# Mutating a nanobody against fumarase D

The target is fumarase D from Enterobacterales, possibly just one domain of it. The site is a mostly helical surface with an adjoining loop, mixing charged and hydrophobic side chains.

Target sequence: MYSKESDELYDEMCRVVGDMVFTLHDFGVESKQMVIADALRTALASNNPERSELLVKAMEAAAKVLDR

Starting nanobody: EVQLVESGGRLVRTGGSLRLSCAASGYISRYSVMGWFRQAPGKEREVVAAITLFYDVTWYADSVKGRFTISRDNAKNTVYLQMNSLKPEDTAVYYCARANGRVNILHFEEAADYWGQGTQVTVSS

Structure prediction before any mutation:
């Protein structure tokens, strides 16, 4: 049984990956699995306090998935 | 209304380091792209580094990769350019710029809607 929280996390993970792919494309970078994962880890290291808890969890989870 | 003010440009020796600052006044959307451009005498202005404010994704021109680092401080509404291992060919007026929303790096100069006044960096032999 899925929870509302797990559904929200999955949706946010999809949005995060999509946003990252478009960002990388704008910067002329190929959106390979490892490149996306590296970009997410780099962004997380900045510890931007304006990010919601859901966003941070989604970024972390997406990086893990894409890092294999 | 947004105003961008660069500071930190000065004369340094080859191999030296320098940090430029770009302080923004007014509201900068978290979906903005901020960047540093430079223009050497007799050359076209070129983008050297960019950062997206939402995800802090960075881009660097090949000529500065490994030597320059763009970063930001949300609390101070400021973007930085750390320049290490400076070379005479880095001599230029450096400009801070902002584009609102998504921007392809190849079209950043055209998309930028706010520019700073520029700060001179001179690298001596």
């Amino acid at each position: 049984m899925y929870s509302k929280e797990s559904d929200e996390l999955y949706d946010e993970m999809c949005r995060v990956v999509g946003d990252m792919v478009f960002t990388l494309h704008d910067f002329g970078v190929e959106s390979k699995q490892m490149v996306i994962a590296d970009a997410l880890r780099t962004a997380l290291a900045s510890n931007n306090p304006e990010r919601s808890e859901l966003l941070v969890k989604a970024m972390e989870a997406a990086a893990k998935v894409l890092d294999r | 209304e947004v105003q961008l003010v660069e500071s930190g440009g000065r004369l340094v020796r080859t191999g030296g380091s320098l940090r430029l600052s770009c302080a923004a006044s007014g509201y900068i959307s978290r979906y903005s792209v901020m960047g540093w451009f430079r223009q050497a005498p007799g050359k076209e202005r070129e983008v050297v580094a960019a950062i997206t404010l939402f995800y802090d994704v960075t881009w660097y021109a090949d000529s500065v990769k490994g030597r320059f680092t763009i970063s930001r401080d949300n609390a101070k509404n400021t973007v930085y350019l750390q320049m290490n291992s400076l070379k005479p060919e880095d001599t230029a007026v450096y400009y801070c710029a902002r584009a609102n929303g998504r921007v392809n790096i190849l079209h950043f100069e055209e998309a930028a809607d706010y520019w700073g006044q520029g700060t001179q960096v001179t690298v001596s032999s």

The structures and binding effects are all computed, so treat them as plausible estimates rather than measurements. Numbering is sequential along each chain, with no antibody scheme. Each round mutates the reference, the best nanobody so far.

## Round 1: p.Val103Ala

Val103, in CDR3, only grazes target Asp26 and Phe27. As for predicted binding, it is essentially unaffected, and the reference stays. Alanine still brushes Asp26, and contacts shift a little around CDR2, so valine's extra methyl groups probably contribute little.

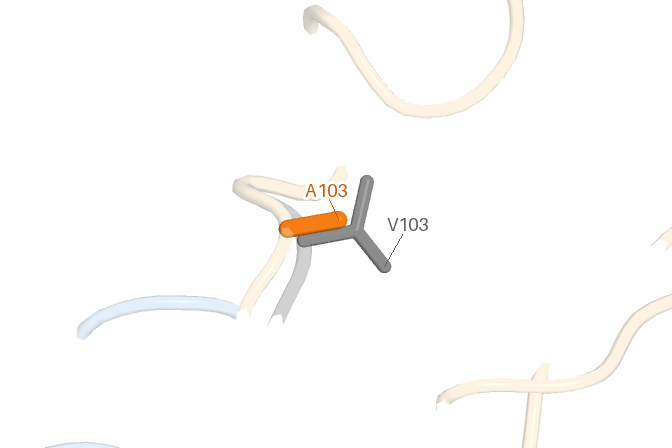
Close-up of p.Val103Ala, old side chain gray and new orange; target residues, blue when present, are too distant to appear. Each close-up shows one of several predicted models, with close polar atoms joined by dashes; a bond that most other predictions lack is treated as absent in the text.

## Round 2: p.Ile105His

Ile105 in CDR3 rests against target Phe27 and shares a backbone-to-backbone hydrogen bond with Asp26. The predicted effect on binding is negative. The variant cannot be placed reliably; the more polar histidine may be a poorer partner for the phenyl ring.

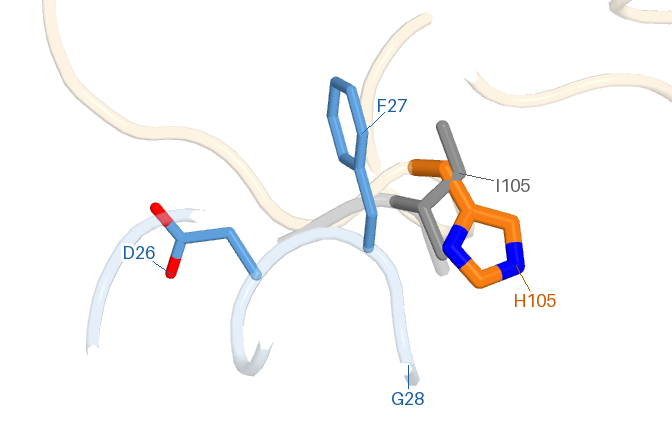
p.Ile105His beside target Asp26, Phe27 and Gly28.

## Round 3: p.Ala50Tyr + p.Tyr55Phe + p.Trp59Ile + p.Asn104Tyr

In CDR2, Tyr55 hydrogen-bonds to target Asp19 and lies against Met20 and Met59. Binder Trp59 leans on target Phe27 and hydrogen-bonds to its backbone, while binder Ala50 and Asn104 graze Phe27 and Asp26, respectively.

Modelled binding after these mutations is greatly reduced, with no dependable pose. Losing the tyrosine hydroxyl and the indole could remove hydrogen bonds, but no single mutation can be blamed.

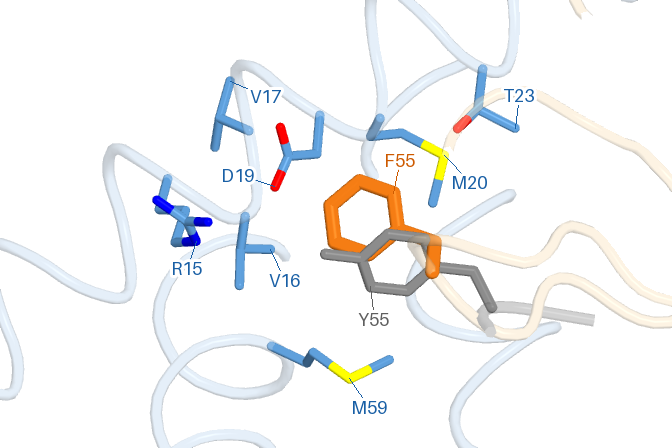
p.Tyr55Phe with target Asp19, Met20 and Met59.

## Round 4: p.Arg30Lys + p.Thr52Asn + p.Tyr55Ala + p.Ile105Pro

Arg30 in CDR1 skims target Glu50. Binder Thr52 and Ile105 both meet target Phe27, and binder Tyr55 spans Asp19 and the methionines.

The prediction classes this mutant as strongly affinity-reducing, and its placement is uncertain. Alanine removes an aromatic ring, and proline constrains the backbone and lacks an amide hydrogen; either might contribute.

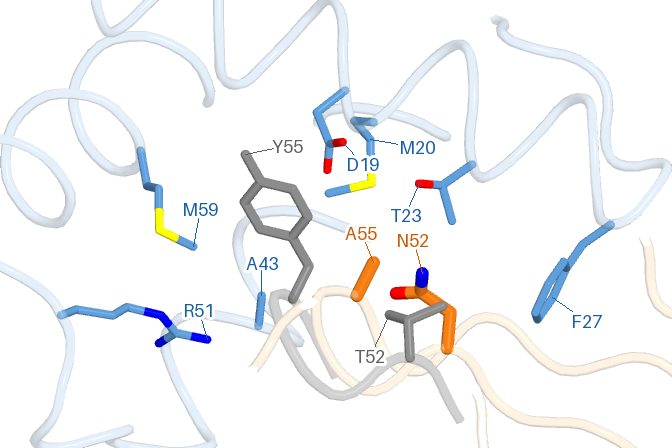
p.Tyr55Ala + p.Thr52Asn near target Asp19, Met20 and Phe27.

## Round 5: p.Arg102Tyr

Arg102 in CDR3 lies along target Phe22 and forms a salt bridge with Asp26. Following this mutation, the target is expected to be bound far less well than by the reference. No convincing complex emerges, plausibly because neutral tyrosine cannot replace the charge pair.

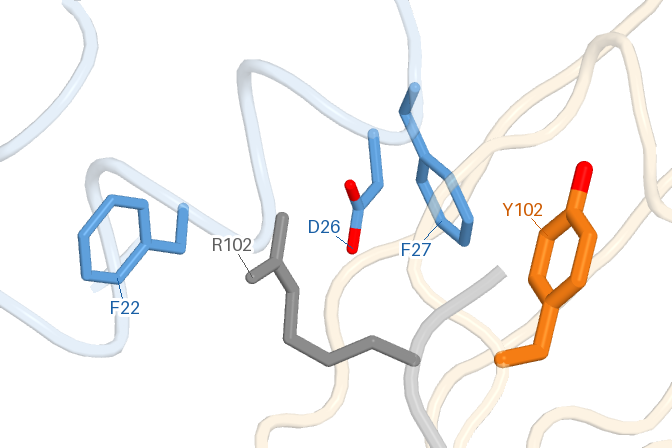
p.Arg102Tyr laid onto the earlier design's pose, with target Phe22, Asp26 and Phe27.

## Round 6: p.Ile28Thr

Ile28 in CDR1 makes no lasting contact with the target. Put simply, the mutation pushes predicted binding upward, and this becomes the reference.

Threonine makes no lasting contact either, so the benefit looks indirect. Binder Arg30 gains a salt bridge to target Asp19, despite approaching the like-charged Arg15, and binder Phe54 gains a backbone hydrogen bond to target Asn48. Binder Arg102 loses its packing against Phe22.

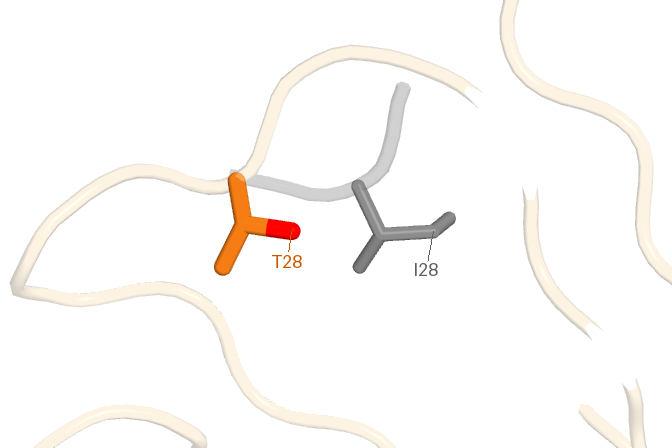
p.Ile28Thr, with no target residue near enough to draw.

## Round 7: p.Arg102Tyr

The mutation returns on the new reference, where Arg102 still pairs with target Asp26. Here, predicted binding suffers.

Tyrosine rests against Asp26, and binder Val103 gains a backbone hydrogen bond to it. However, the salt bridge goes, as do the contacts of binder Val33 with Phe27 and binder Phe54 with Asn48. Both attempts suggest that positive charge matters here.

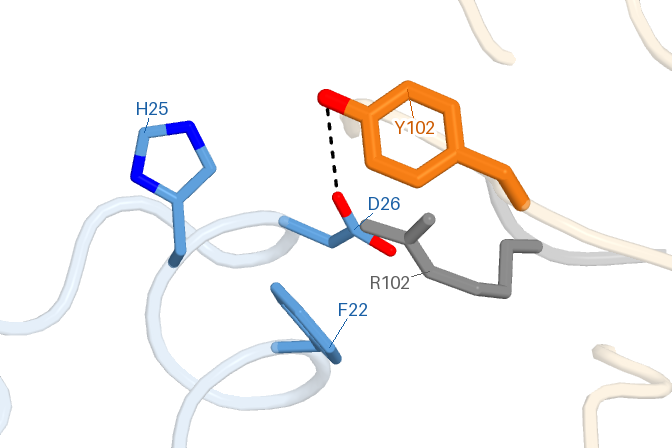
p.Arg102Tyr beside target Phe22, His25 and Asp26.

## Round 8: p.Tyr31Asn + p.Thr52Ser + p.Asp56Val + p.Val103Ala

Asp56 in CDR2 hydrogen-bonds to target Ser46 and forms a salt bridge with Arg51. Binder Thr52 sits against Phe27, while Tyr31 and Val103 only brush the target. The computed effect on binding is strongly positive, and all four mutations are carried forward.

Val56 now nestles against target Ala43, and Ser52 only skims Thr23 and Phe27. In CDR1, Thr28 gains a hydrogen bond and packing with target Glu50, and Arg30 a salt bridge with Glu12, although hydrogen bonds to target Asn48 are lost. Valine may suit its nonpolar neighbour better than a carboxylate, which is costly to desolvate, but the credit cannot be apportioned.

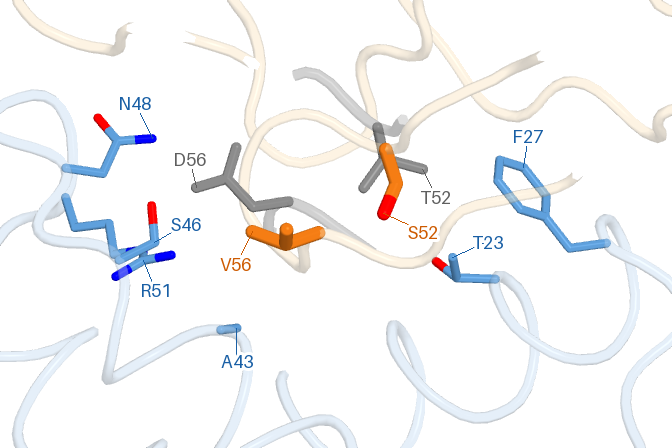
p.Asp56Val + p.Thr52Ser with target Phe27, Ala43, Ser46 and Arg51.

## Round 9: p.Ala50Ile + p.Ser52Tyr + p.Phe54Asp + p.Tyr55Leu

All four lie in CDR2. Ala50 meets target Phe27, which Ser52 grazes; Phe54 covers target Glu50, Arg51 and Leu55; Tyr55 engages Asp19 and the methionines.

Afterwards, predicted binding is sharply reduced, and no pose is trustworthy. Crowding near Phe27 and replacing the rings at 54 and 55 are both plausible causes.

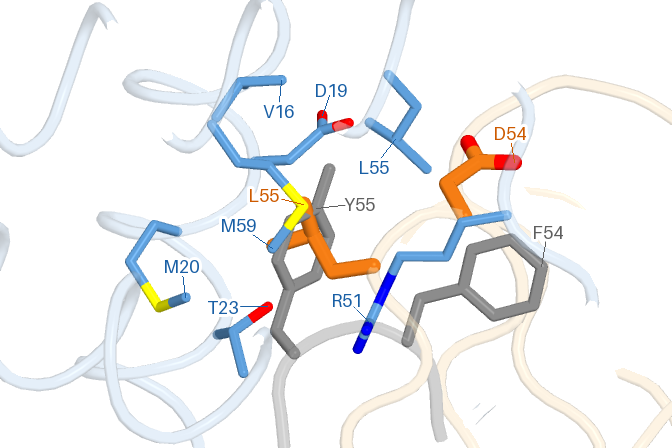
p.Tyr55Leu + p.Phe54Asp near target Asp19, Met20, Arg51 and Leu55.

## Round 10: p.Ser52Phe

Binder Ser52 lightly touches target Thr23 and Phe27. This mutant is predicted to be strongly affinity-reducing.

The new ring packs against both, and binder Arg102 gains a hydrogen bond to Thr23. Yet binder Thr28 lets go of target Glu50, and framework Asn74 loses its hydrogen bond to the target's Asn47 backbone. The bulk probably shifts the nanobody, gaining local contact at the expense of the wider fit.

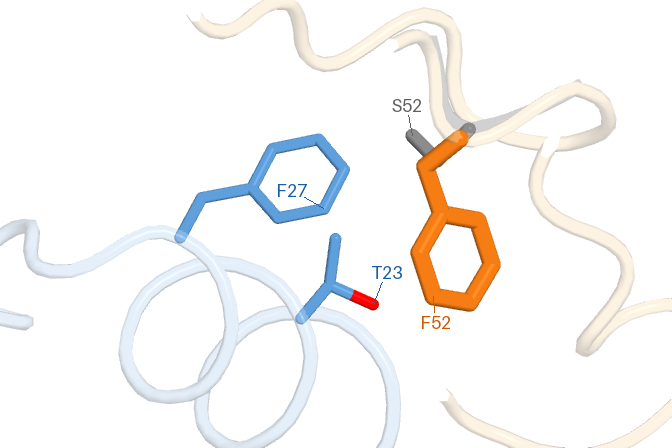
p.Ser52Phe beside target Thr23 and Phe27.

## Round 11: p.Asn31His + p.Val56Gly + p.Ala103Val + p.Glu109Gly

Binder Val56 contacts target Ala43; Asn31 and Ala103 merely graze the target, and Glu109 in CDR3 has no steady partner there. Following these mutations, the target is predicted to be bound less well than by the reference.

Glycine gives up Ala43, and packing against target Glu50, Phe27 and Asp26 thins elsewhere. The missing valine is a reasonable suspect, though not an isolated one.

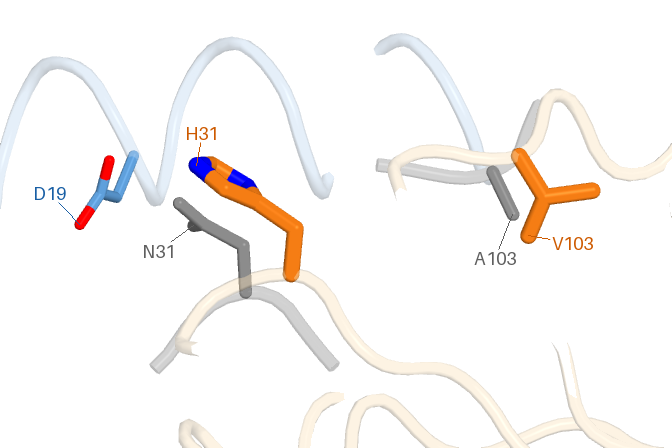
p.Ala103Val + p.Asn31His with target Asp19.

## Round 12: p.Thr28Ala + p.Arg30Ile + p.Asn31His + p.Val56Gly

In CDR1, Thr28 hydrogen-bonds to target Glu50, Arg30 bridges target Glu12 and Asp19, and Asn31 brushes Asp19. Binder Val56 meets Ala43. In short, these mutations push modelled binding steeply downward.

Ala28 and Gly56 lose steady contact, and Ile30 only skims target Arg15 and Asp19. The drop exceeds that of round 11, which shares two mutations, suggesting that CDR1's polar contacts matter.

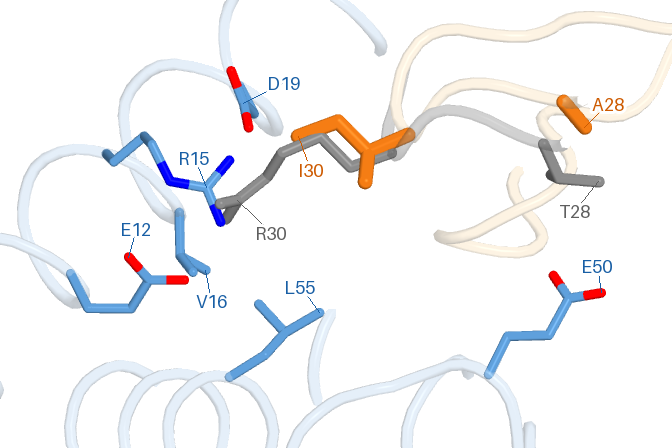
p.Arg30Ile + p.Thr28Ala near target Glu12, Asp19 and Glu50.

## Round 13: p.Asn31Lys + p.Ser52Ile + p.Thr58Ala + p.Arg102Leu

Binder Arg102 engages target Phe22 and Asp26; the other three only graze the target. With this combination, predicted binding suffers badly, and the pose is unresolved. Lost charge at 102 and added bulk at 52 would both fit the earlier single mutations.

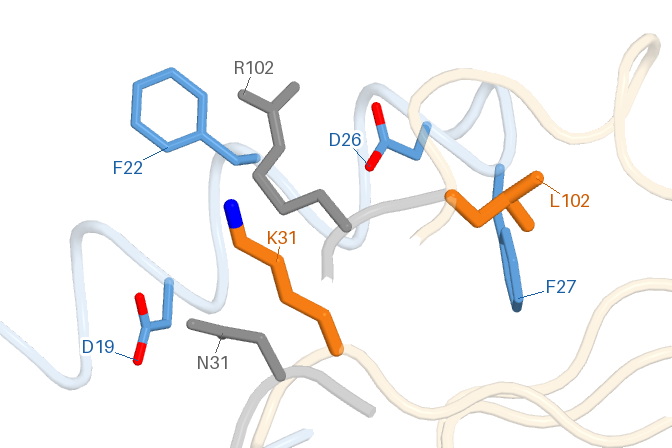
p.Arg102Leu + p.Asn31Lys with target Asp19, Phe22 and Asp26.

## Round 14: p.Arg30Tyr

Binder Arg30 pairs with target Glu12 and Asp19 while lying against Arg15. The modelled effect on binding is negative.

Tyrosine rests on target Arg15 and Leu55, but the salt bridges vanish and binder Thr28 releases Glu50. Attraction to the acids apparently outweighs any repulsion between the arginines.

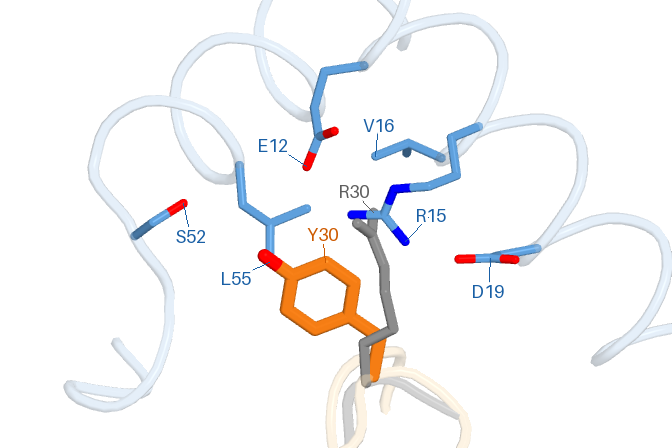
p.Arg30Tyr among target Glu12, Arg15, Asp19 and Leu55.

## Round 15: p.Thr58Ile + p.Ala99Ser + p.Leu106Arg + p.His107Tyr

Thr58 in CDR2 brushes target Phe27, and the three CDR3 residues make no persistent target contact. After these mutations, predicted binding is improved, and all four enter the reference.

Ile58 still only brushes Phe27, and the others gain no partner. The contacts do not explain the improvement.

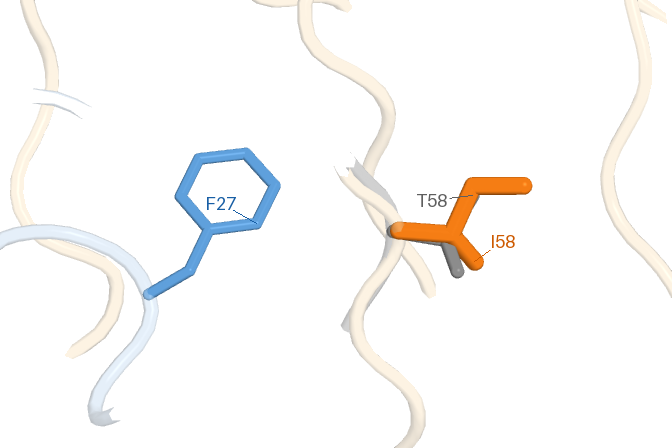
p.Thr58Ile beside target Phe27.

## Round 16: p.Arg30Lys + p.Asn31His + p.Ala103Val + p.Arg106Asp

Of these binder residues, only Arg30 is closely engaged, bridging target Glu12 and Asp19. The mutant is computed to be affinity-reducing.

Lysine keeps Asp19 but misses Glu12, and hydrogen bonds to target Glu50 and Asn47 also go. Arginine's broad guanidinium group may span the acids better, although the other mutations could contribute.

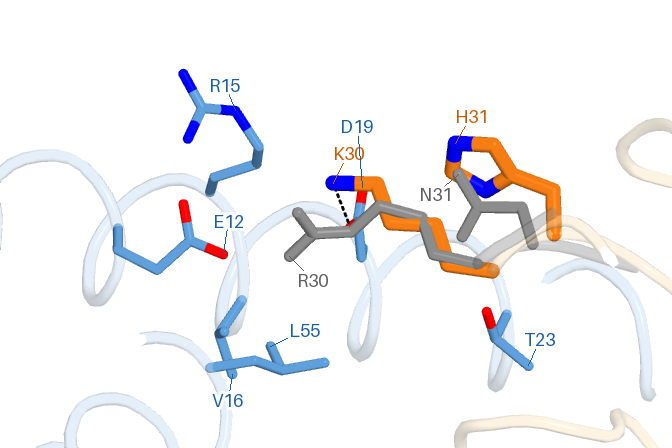
p.Arg30Lys + p.Asn31His near target Glu12, Arg15 and Asp19.

## Round 17: p.Tyr55Phe + p.Val57Asp + p.Ile58Asn + p.Asn104Gln

In CDR2, Tyr55 hydrogen-bonds to target Asp19, Val57 sits on target Thr23, Leu24 and Phe27, and Ile58 grazes Phe27. Binder Asn104 leans on Asp26.

With these mutations, the target is expected to be held far more weakly than by the reference, and no reliable pose is found. A carboxylate on a hydrophobic patch is probably costly, as may be the missing tyrosine hydroxyl.

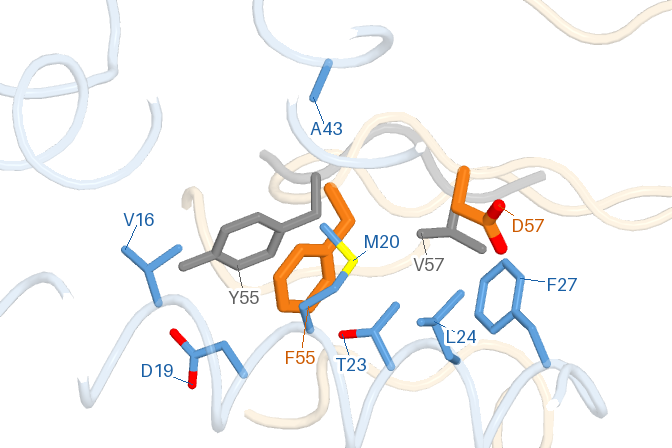
p.Tyr55Phe + p.Val57Asp laid onto the earlier design's pose, with target Asp19, Thr23, Leu24 and Phe27.

## Round 18: p.Arg30Tyr + p.Ser52Tyr + p.Leu53Phe + p.Tyr55Ala

Binder Arg30 and Tyr55 converge on target Asp19. In CDR2, Ser52 skims Phe27, and Leu53 makes a backbone hydrogen bond to target Asn48.

Basically, the combination drives predicted binding far down, leaving the geometry uncertain. It probably compounds lost salt bridges, crowding at 52 and a missing ring at 55.

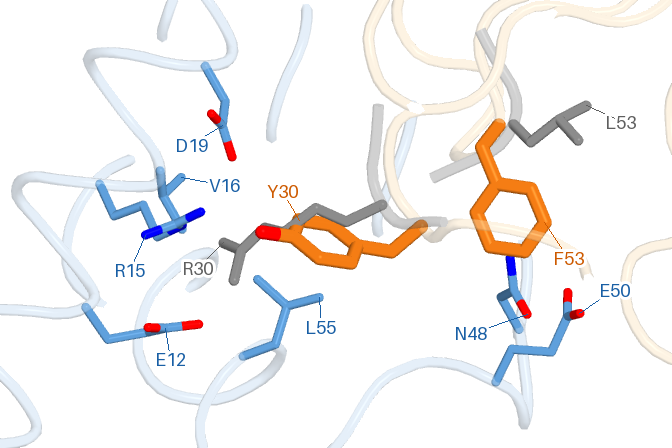
p.Arg30Tyr + p.Leu53Phe laid onto the earlier design's pose, with target Glu12, Asp19 and Asn48.

## The best design

The round 15 design, which also carries the mutations from rounds 6 and 8, is the best overall. It has a confidently modelled interface and is predicted to bind far better than the start.

Final sequence: EVQLVESGGRLVRTGGSLRLSCAASGYTSRNSVMGWFRQAPGKEREVVAAISLFYVVIWYADSVKGRFTISRDNAKNTVYLQMNSLKPEDTAVYYCARSNGRANIRYFEEAADYWGQGTQVTVSS

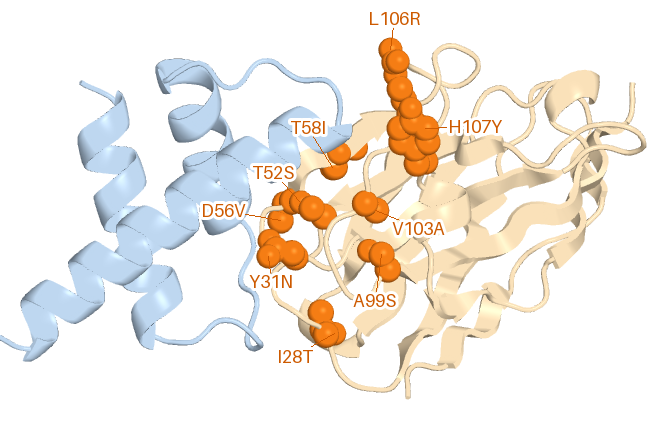
The final complex, target pale blue and binder pale orange, with side chains that differ from the start as orange spheres.

## What this target wants

The predictions favor a hydrophobic centre flanked by charge pairs. Binder Val33, Ala50, Val57, Trp59 and Ile105 surround target Phe27. Binder Tyr55 offers a ring to target Met20 and Met59 and a hydrogen bond to Asp19, while binder Phe54 covers the target's loop and Val56 meets target Ala43. Those three binder positions change only in combinations, so their individual importance is inferred.

On the flanks, the predictions favor arginine at binder position 30, facing target Glu12 and Asp19, and at 102, facing Asp26. They also prefer threonine to isoleucine at 28, near target Glu50, and a small residue at 52. They argue against bulk at 52, neutral replacements for either arginine, and polar substitutes for the hydrophobic residues around Phe27.